An arginine on a helix of the target, a helix-turn-helix type 11 domain-containing protein from Planctomycetota, sits among other arginines in a positively charged patch. Short strands and loops complete the site, which faces a helical minibinder of 68 residues.

Target sequence: MSNPNITTEEAARCLRLLKAADKPMTAALIAARLYLSGSRETQRRHVRALIKHLRDECGTHIIATLWGGYFLTDDLQLWRDYNEGRSITAKRIFAEVHKRKRMLQDRTGQGFLFGQRMSVGLG

Starting binder: MTLREVDRIGARNPRAGLRALRRYLRRRAASGRVSPATRRWIRERLAGMRRVRSSEEFDNVVDSAAEL

A model of the two together, with the target as the first chain:
Amino acid sequence: MSNPNITTEEAARCLRLLKAADKPMTAALIAARLYLSGSRETQRRHVRALIKHLRDECGTHIIATLWGGYFLTDDLQLWRDYNEGRSITAKRIFAEVHKRKRMLQDRTGQGFLFGQRMSVGLG
Amino acid sequence: MTLREVDRIGARNPRAGLRALRRYLRRRAASGRVSPATRRWIRERLAGMRRVRSSEEFDNVVDSAAEL
Repeated sequence: MSNPNITTEEAARCLRLLKAADKPMTAALIAARLYLSGSRETQRRHVRALIKHLRDECGTHIIATLWGGYFLTDDLQLWRDYNEGRSITAKRIFAEVHKRKRMLQDRTGQGFLFGQRMSVGLG
Repeated sequence: MTLREVDRIGARNPRAGLRALRRYLRRRAASGRVSPATRRWIRERLAGMRRVRSSEEFDNVVDSAAEL
């Protein structure tokens, strides 16, 4: 039996994973990347505690998708919609998760690829 | 029944786990003390469970339900 302990370092690593992700991350994937021990159930509970800690103590806007993946957002309207129990489409989710990459790559009309060869939010 | 119990049931039998999760969510909604936002949240999860096809997807829906 173990007591899940949330450390500031674990929380920071979890936040870094969410910031760097190019799609929502499941609790199982987060647990694997943090090298958490224990059963799958224990690991997932630990991840849920980390998410709660980040929301409660660090003010981060972390959305749990219908399919169980977590993603970070700075979009206050999206955060409000989530807290009001509204559906959030796959298109909105992927657009938000990919936002940081677009900012770094300067995705203007002369950007990396001619047109949009990849569909975001296929759902 | 608790969400941990639902999780354990689903680990042994995903179909039984889904039935237990639906029951859990329905009982939560019927308790009479849920906000409109929570009620919409529950409806969305109940509808989405029709698409669950794997134990990983079940685990993800359970983790999402823990947000209640």

Every structure here is predicted, and every binding outcome is inferred from those structures, not measured. Each step mutates the incumbent, the best binder so far, and mutation positions always refer to the binder.

Q: Binder E44 hydrogen-bonds to target S87, and binder S64 to the backbone of target T65. How do E to H at position 44 and S to Y at position 64 affect the bound state?

A: Its predicted stability is about the same, and the incumbent stays. H44 makes no lasting contact, while Y64 lies against target A64, T65 and L66. This new packing may offset the lost hydrogen bonds and the loss of binder N60's contacts.

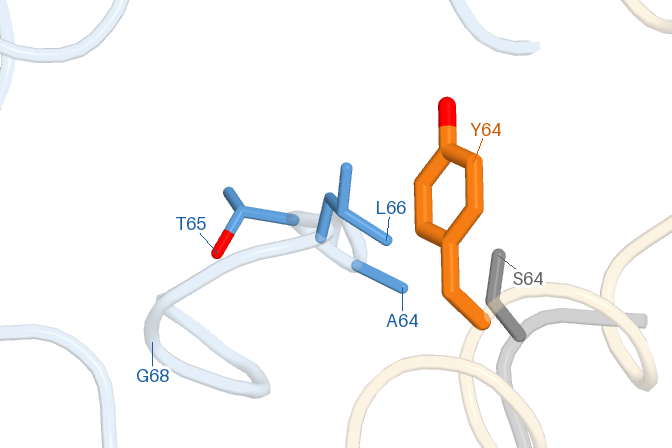
S to Y at position 64, with the old side chain gray, the new one orange, and target A64, T65, L66 and G68 blue. Only one of the repeated predictions is pictured each time, with dashes for its possible hydrogen bonds; the text follows the consensus of the predictions, so the two can differ.

Q: Binder D7 pairs with target R44, binder R8 grazes target E41, and binder E44 bonds to target S87. Would skipping D to Y at position 7, R to Y at position 8 and E to R at position 44 mean missing a better binder?

A: No, predicted binding declines sharply, and no reliable pose emerges. Removing two acids probably suits this arginine-rich site poorly, though no mutation is isolated.

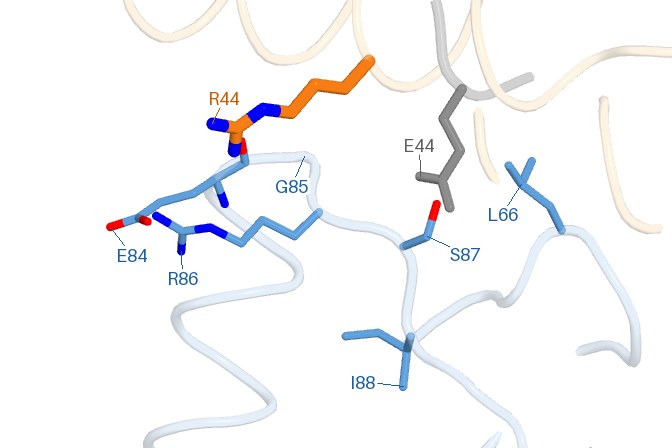
E to R at position 44, near target L66, R86 and S87.

Q: Binder R45 contacts target A64 and L66, and binder N60 contacts target T26 and W67. What is the expected effect of R to W at position 45 with N to Y at position 60?

A: They are expected to diminish binding greatly, and the binder's placement becomes uncertain. Both original residues hydrogen-bond to the target backbone, which bulky aromatics may be unable to reproduce.

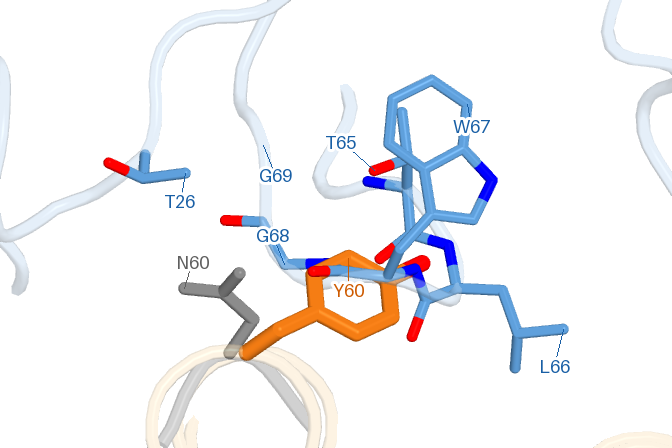
N to Y at position 60, overlaid on the earlier pose near target T26 and W67.

Q: Binder D59 forms salt bridges with target R40 and R44, and binder A66 rests against target R48. Any binding penalty from D to K at position 59 with A to R at position 66?

A: Yes, a large predicted penalty, with no dependable pose. Both mutations put positive charge beside target arginines, so repulsion is the likely cause.

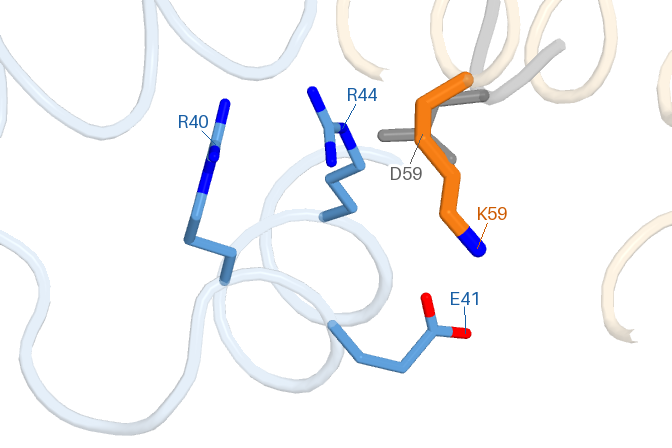
D to K at position 59, near target R40, E41 and R44.

Q: Binder E44 and S64 bond to target S87 and T65 respectively, while binder loop residue R51 has no lasting contact. Do E to I at position 44, R to H at position 51 and S to G at position 64 improve affinity?

A: No, predicted affinity is steady, and the incumbent stays. I44 nestles against target L66, R86 and S87, while H51 and G64 have no regular partner. The two original hydrogen bonds seem replaceable.

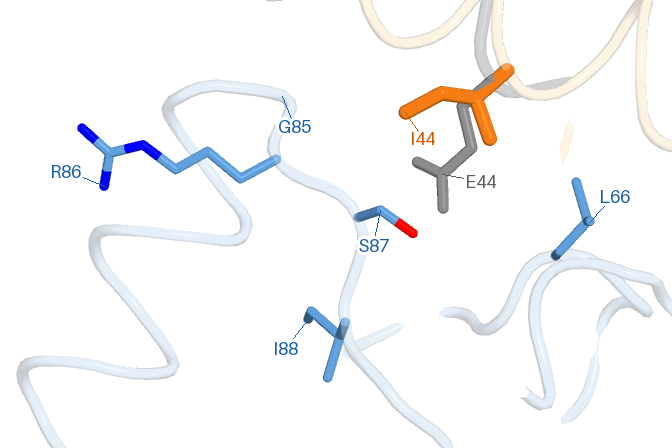
E to I at position 44, near target L66, R86 and S87.

Q: Binder W41 lies against target G85, and binder A66 against target R48. Do W to E at position 41 and A to M at position 66 favour binding or disfavour it?

A: They disfavour it in the model. M66 still meets target R48, but the new glutamate only brushes the target's G85 to S87 loop. Binder R40 and N60 also lose hydrogen bonds to the target backbone, suggesting a looser fit.

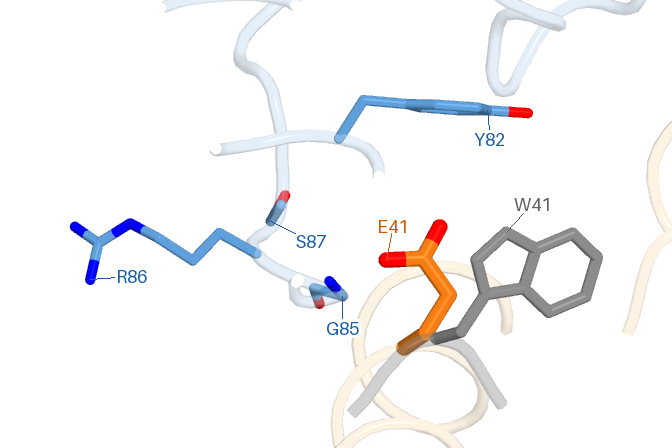
W to E at position 41, near target Y82, G85, R86 and S87.

Q: Binder V61 grazes target L66 and W67, and binder D63 bridges target R44 and R48. What is the impact of V to M at position 61 with D to Y at position 63 on the bound state?

A: It is predicted to be strongly destabilised, leaving no trustworthy pose. Tyrosine cannot supply the charge that pairs with those arginines, a plausible cause, although methionine may contribute.

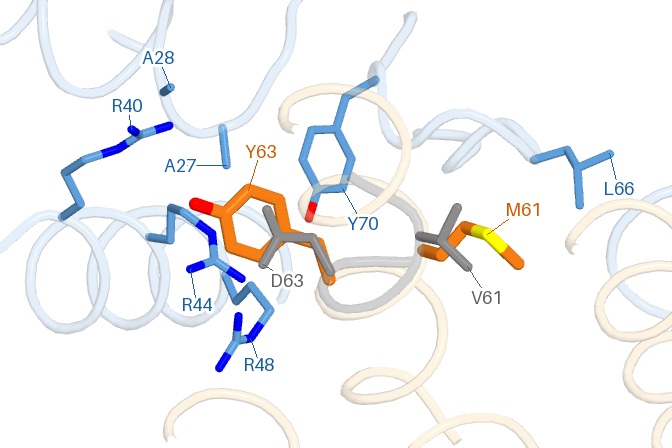
D to Y at position 63 and V to M at position 61, overlaid on the earlier pose near target R44, R48 and L66.

Q: Binder R40 bonds to the backbone of target E84, and binder D63 pairs with target R44 and R48. Would dropping R to K at position 40 with D to S at position 63 mean missing a better binder?

A: No, computed binding falls steeply, and the pose is unresolved. Serine is small, so lost charge is a likelier explanation than crowding, though lysine may also be a poor substitute at position 40.

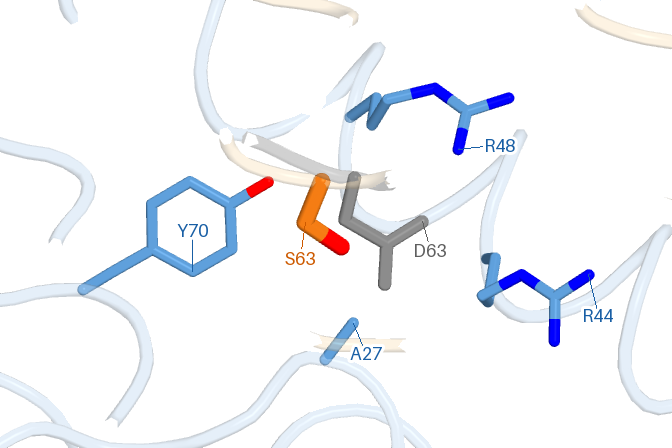
D to S at position 63, near target A27, R44, R48 and Y70.

Q: On the binder's fourth helix, D59 and D63 together engage target R40, R44 and R48. What effect is expected from D to G at position 59 with D to Y at position 63?

A: Binding is expected to diminish greatly, with no convincing pose. The loss of both acids probably leaves the arginine patch without its main partners, and glycine may also weaken the helix.

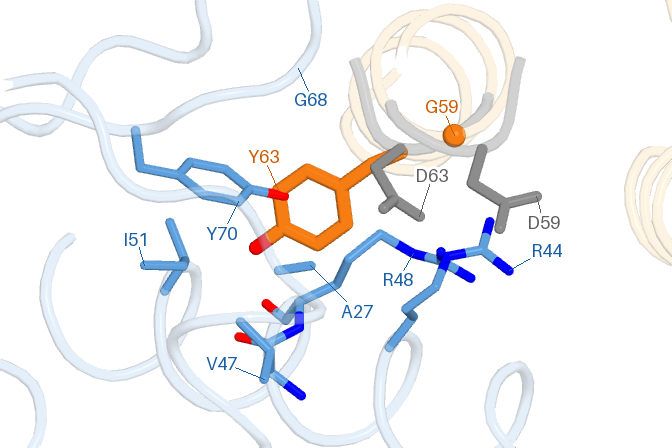
D to Y at position 63 and D to G at position 59, overlaid on the earlier pose near target R44 and R48.

Q: On the binder's third helix, A37 touches target E84 and W41 touches target G85. Any penalty from A to V at position 37 with W to R at position 41?

A: None; the prediction is a bonus, and this becomes the incumbent. V37 and R41 keep the same partners, and binder E44 gains contact with target R86. A flexible, polar arginine may suit this stretch better than tryptophan, but the two mutations are not separated here.

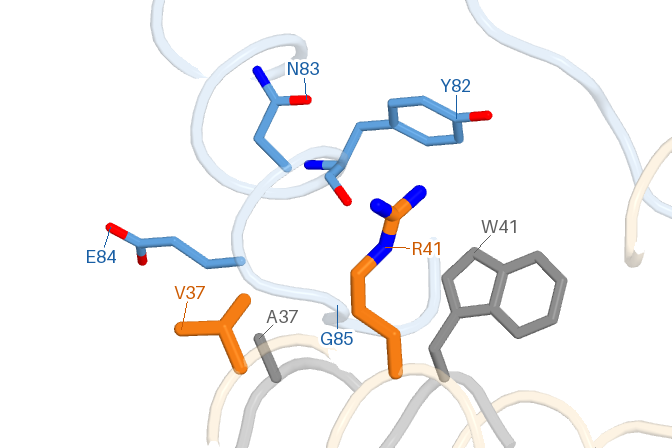
W to R at position 41 and A to V at position 37, near target Y82, E84 and G85.

Q: Binder D7 pairs with target R44, and binder S64 now rests on target L66. Could you tell me whether D to G at position 7 with S to A at position 64 improves affinity?

A: No, predicted affinity drops. The alanine still meets target L66, but G7 has no lasting contact, and binder R4 and D59 lose salt bridges to target E41 and R40 respectively. Weaker charge pairing is the likely reason.

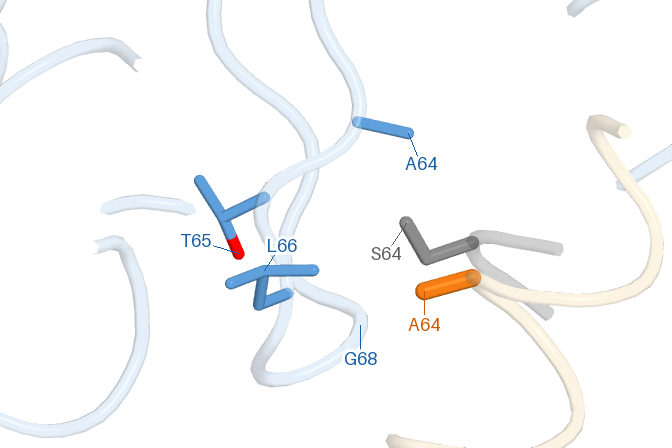
S to A at position 64, near target A64, T65 and L66.

Q: Binder G48 skims target L66 and W67, while binder D63 bridges target R44 and R48. Is binding favoured or disfavoured by G to V at position 48 with D to W at position 63?

A: It is strongly disfavoured in the prediction. V48 reaches target W67, and W63 lies against target R44 and R48 without salt bridges. Added packing apparently cannot replace the charge pairing.

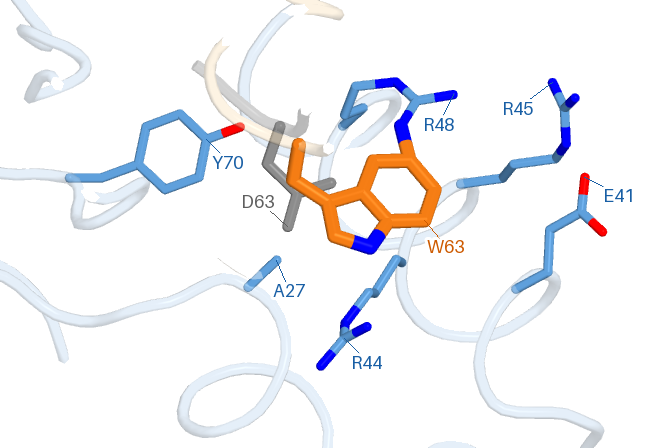
D to W at position 63, near target A27, R44 and R48.

Q: Binder R41 touches target G85, and binder E67 pairs with target R55 and hydrogen-bonds to target Y82. How would you characterise the bound state after R to Q at position 41 and E to A at position 67?

A: It is destabilised in the model. Q41 retains target G85 and bonds to the backbone of target Y82, while A67 holds target R55 only through its own backbone. Losing the salt bridge there may outweigh the new bonds.

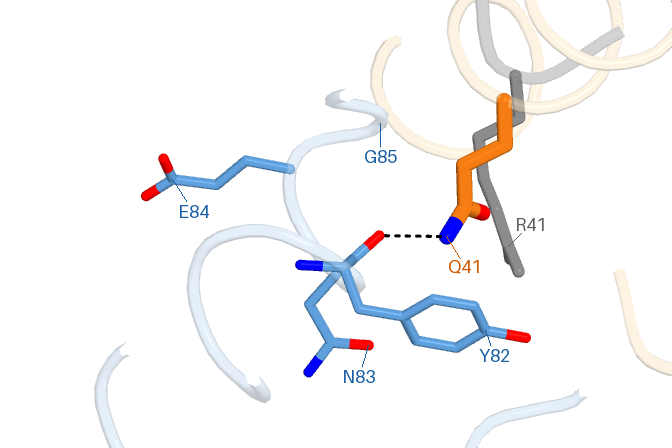
R to Q at position 41, near target Y82 and G85.

Q: Binder D7 pairs with target R44 close to target E41, and binder V37 touches target E84. Would leaving out D to E at position 7 with V to A at position 37 mean missing a better binder?

A: Yes, it is predicted to bind better and becomes the incumbent. E7 bridges both target R44 and R48, plausibly through its longer reach, although binder R4 and D59 each lose a salt bridge. The restored A37 still touches target E84, so valine appears unnecessary.

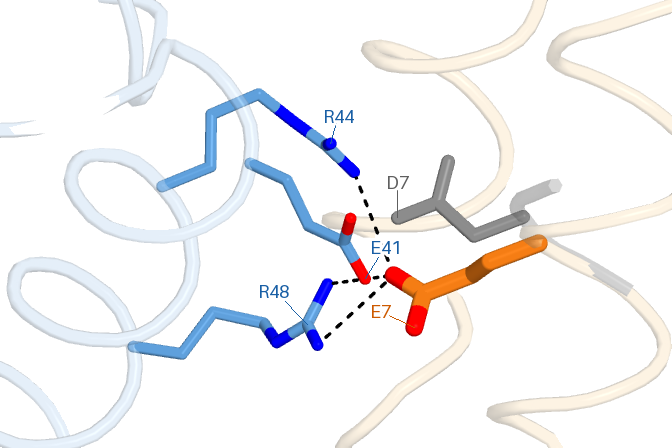
D to E at position 7, near target E41, R44 and R48.

Q: Binder R4 now bonds to target S2 and lies along target R45, while binder R50 rests on target W67. What should we expect from R to L at position 4 with R to Y at position 50?

A: Binding is expected to diminish greatly, and no pose is dependable. Relieving the like-charge approach to target R45 might seem helpful, but the contacts of one or both binder arginines may matter more.

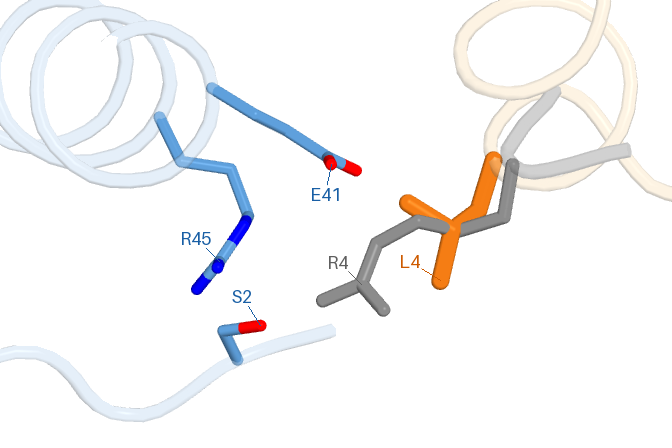
R to L at position 4, overlaid on the earlier pose near target S2, E41 and R45.

Q: Binder R41 now bonds to target Y82 and touches target G85, and binder R50 meets target W67. Is there a penalty for R to W at position 41 with R to D at position 50?

A: Yes, a heavy predicted penalty, with the pose left uncertain. The starting design docks with W41, so suspicion falls partly on the aspartate, which is probably too short to cover target W67.

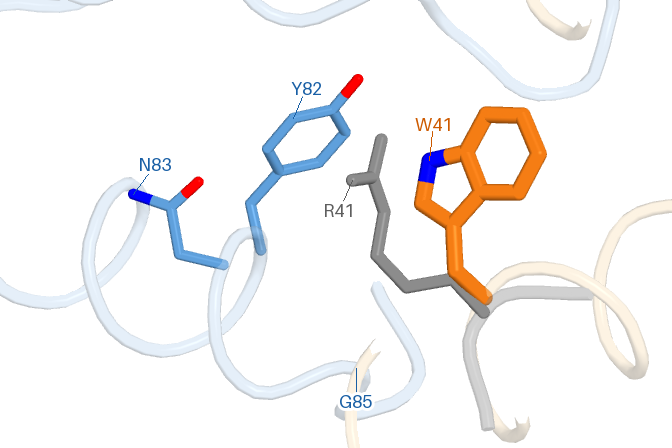
R to W at position 41, overlaid on the earlier pose near target Y82, N83 and G85.

Q: Binder R4 contacts target S2 and R45, and the binder's own R45 leans on target L66. Does affinity improve with R to N at position 4 and R to F at position 45?

A: No, computed affinity drops sharply. F45 keeps the contact with target L66, but N4 scarcely reaches target R45. Lost reach or lost arginine chemistry may be responsible, despite polar contacts regained by binder D59 and S64.

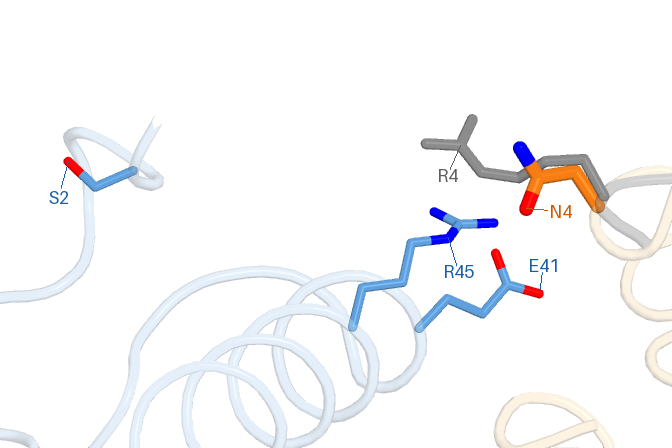
R to N at position 4, near target S2, E41 and R45.

Q: Binder A16 and R43 have no lasting target contact, and binder V62 only brushes target R44 and R48. Do A to P at position 16, R to A at position 43 and V to A at position 62 favour binding or disfavour it?

A: They favour it in the prediction, giving a new incumbent. None of the new residues steadily touches the target, though binder S64 regains its bond to the backbone of target T65. The contacts do not readily explain the gain.

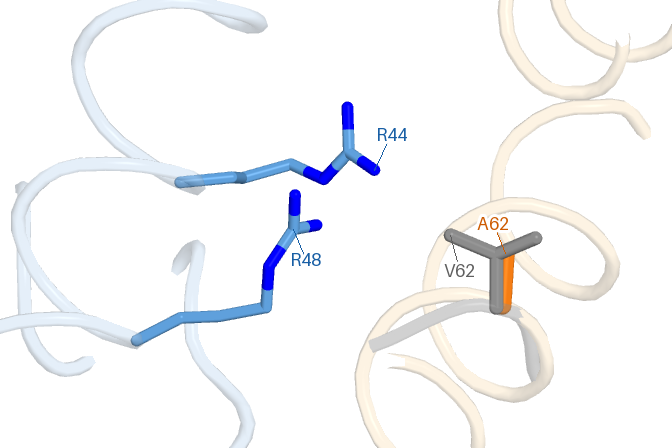
V to A at position 62, near target R44 and R48.

This last incumbent is the best design overall: MTLREVERIGARNPRPGLRALRRYLRRRAASGRVSPATRRRIAERLAGMRRVRSSEEFDNVADSAAEL

It carries D to E at position 7, A to P at position 16, W to R at position 41, R to A at position 43 and V to A at position 62. It is predicted to bind far better than the start, with a confidently modelled interface.

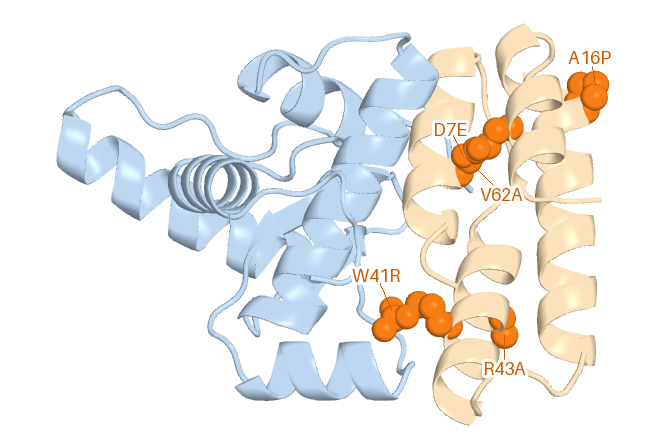
The whole final complex, with the target pale blue, the binder pale orange and side chains that differ from the start as orange spheres.

The predictions favour a binder that meets this target's arginines with acids. Binder E7 and D63 pair with target R44 and R48, binder D59 with target R44, and binder E67 with target R55. The case is strongest for D63, since every variant lacking it fares far worse, although each carries a second mutation.

Elsewhere they favour long, polar side chains: binder R40, R41 and R45 hydrogen-bond to the backbone of target E84, Y82 and A64 respectively, and binder R4 lies along target R45. Compact residues complete the fit, with binder A37, N60 and A66 against target E84, T26 and R48. Binder positions 44 and 64 tolerate some variety.

On the evidence of combined mutations, the predictions argue against adding positive charge opposite the arginine patch, trading salt bridges for aromatic bulk, or replacing the binder's arginines at positions 4, 45 and 50.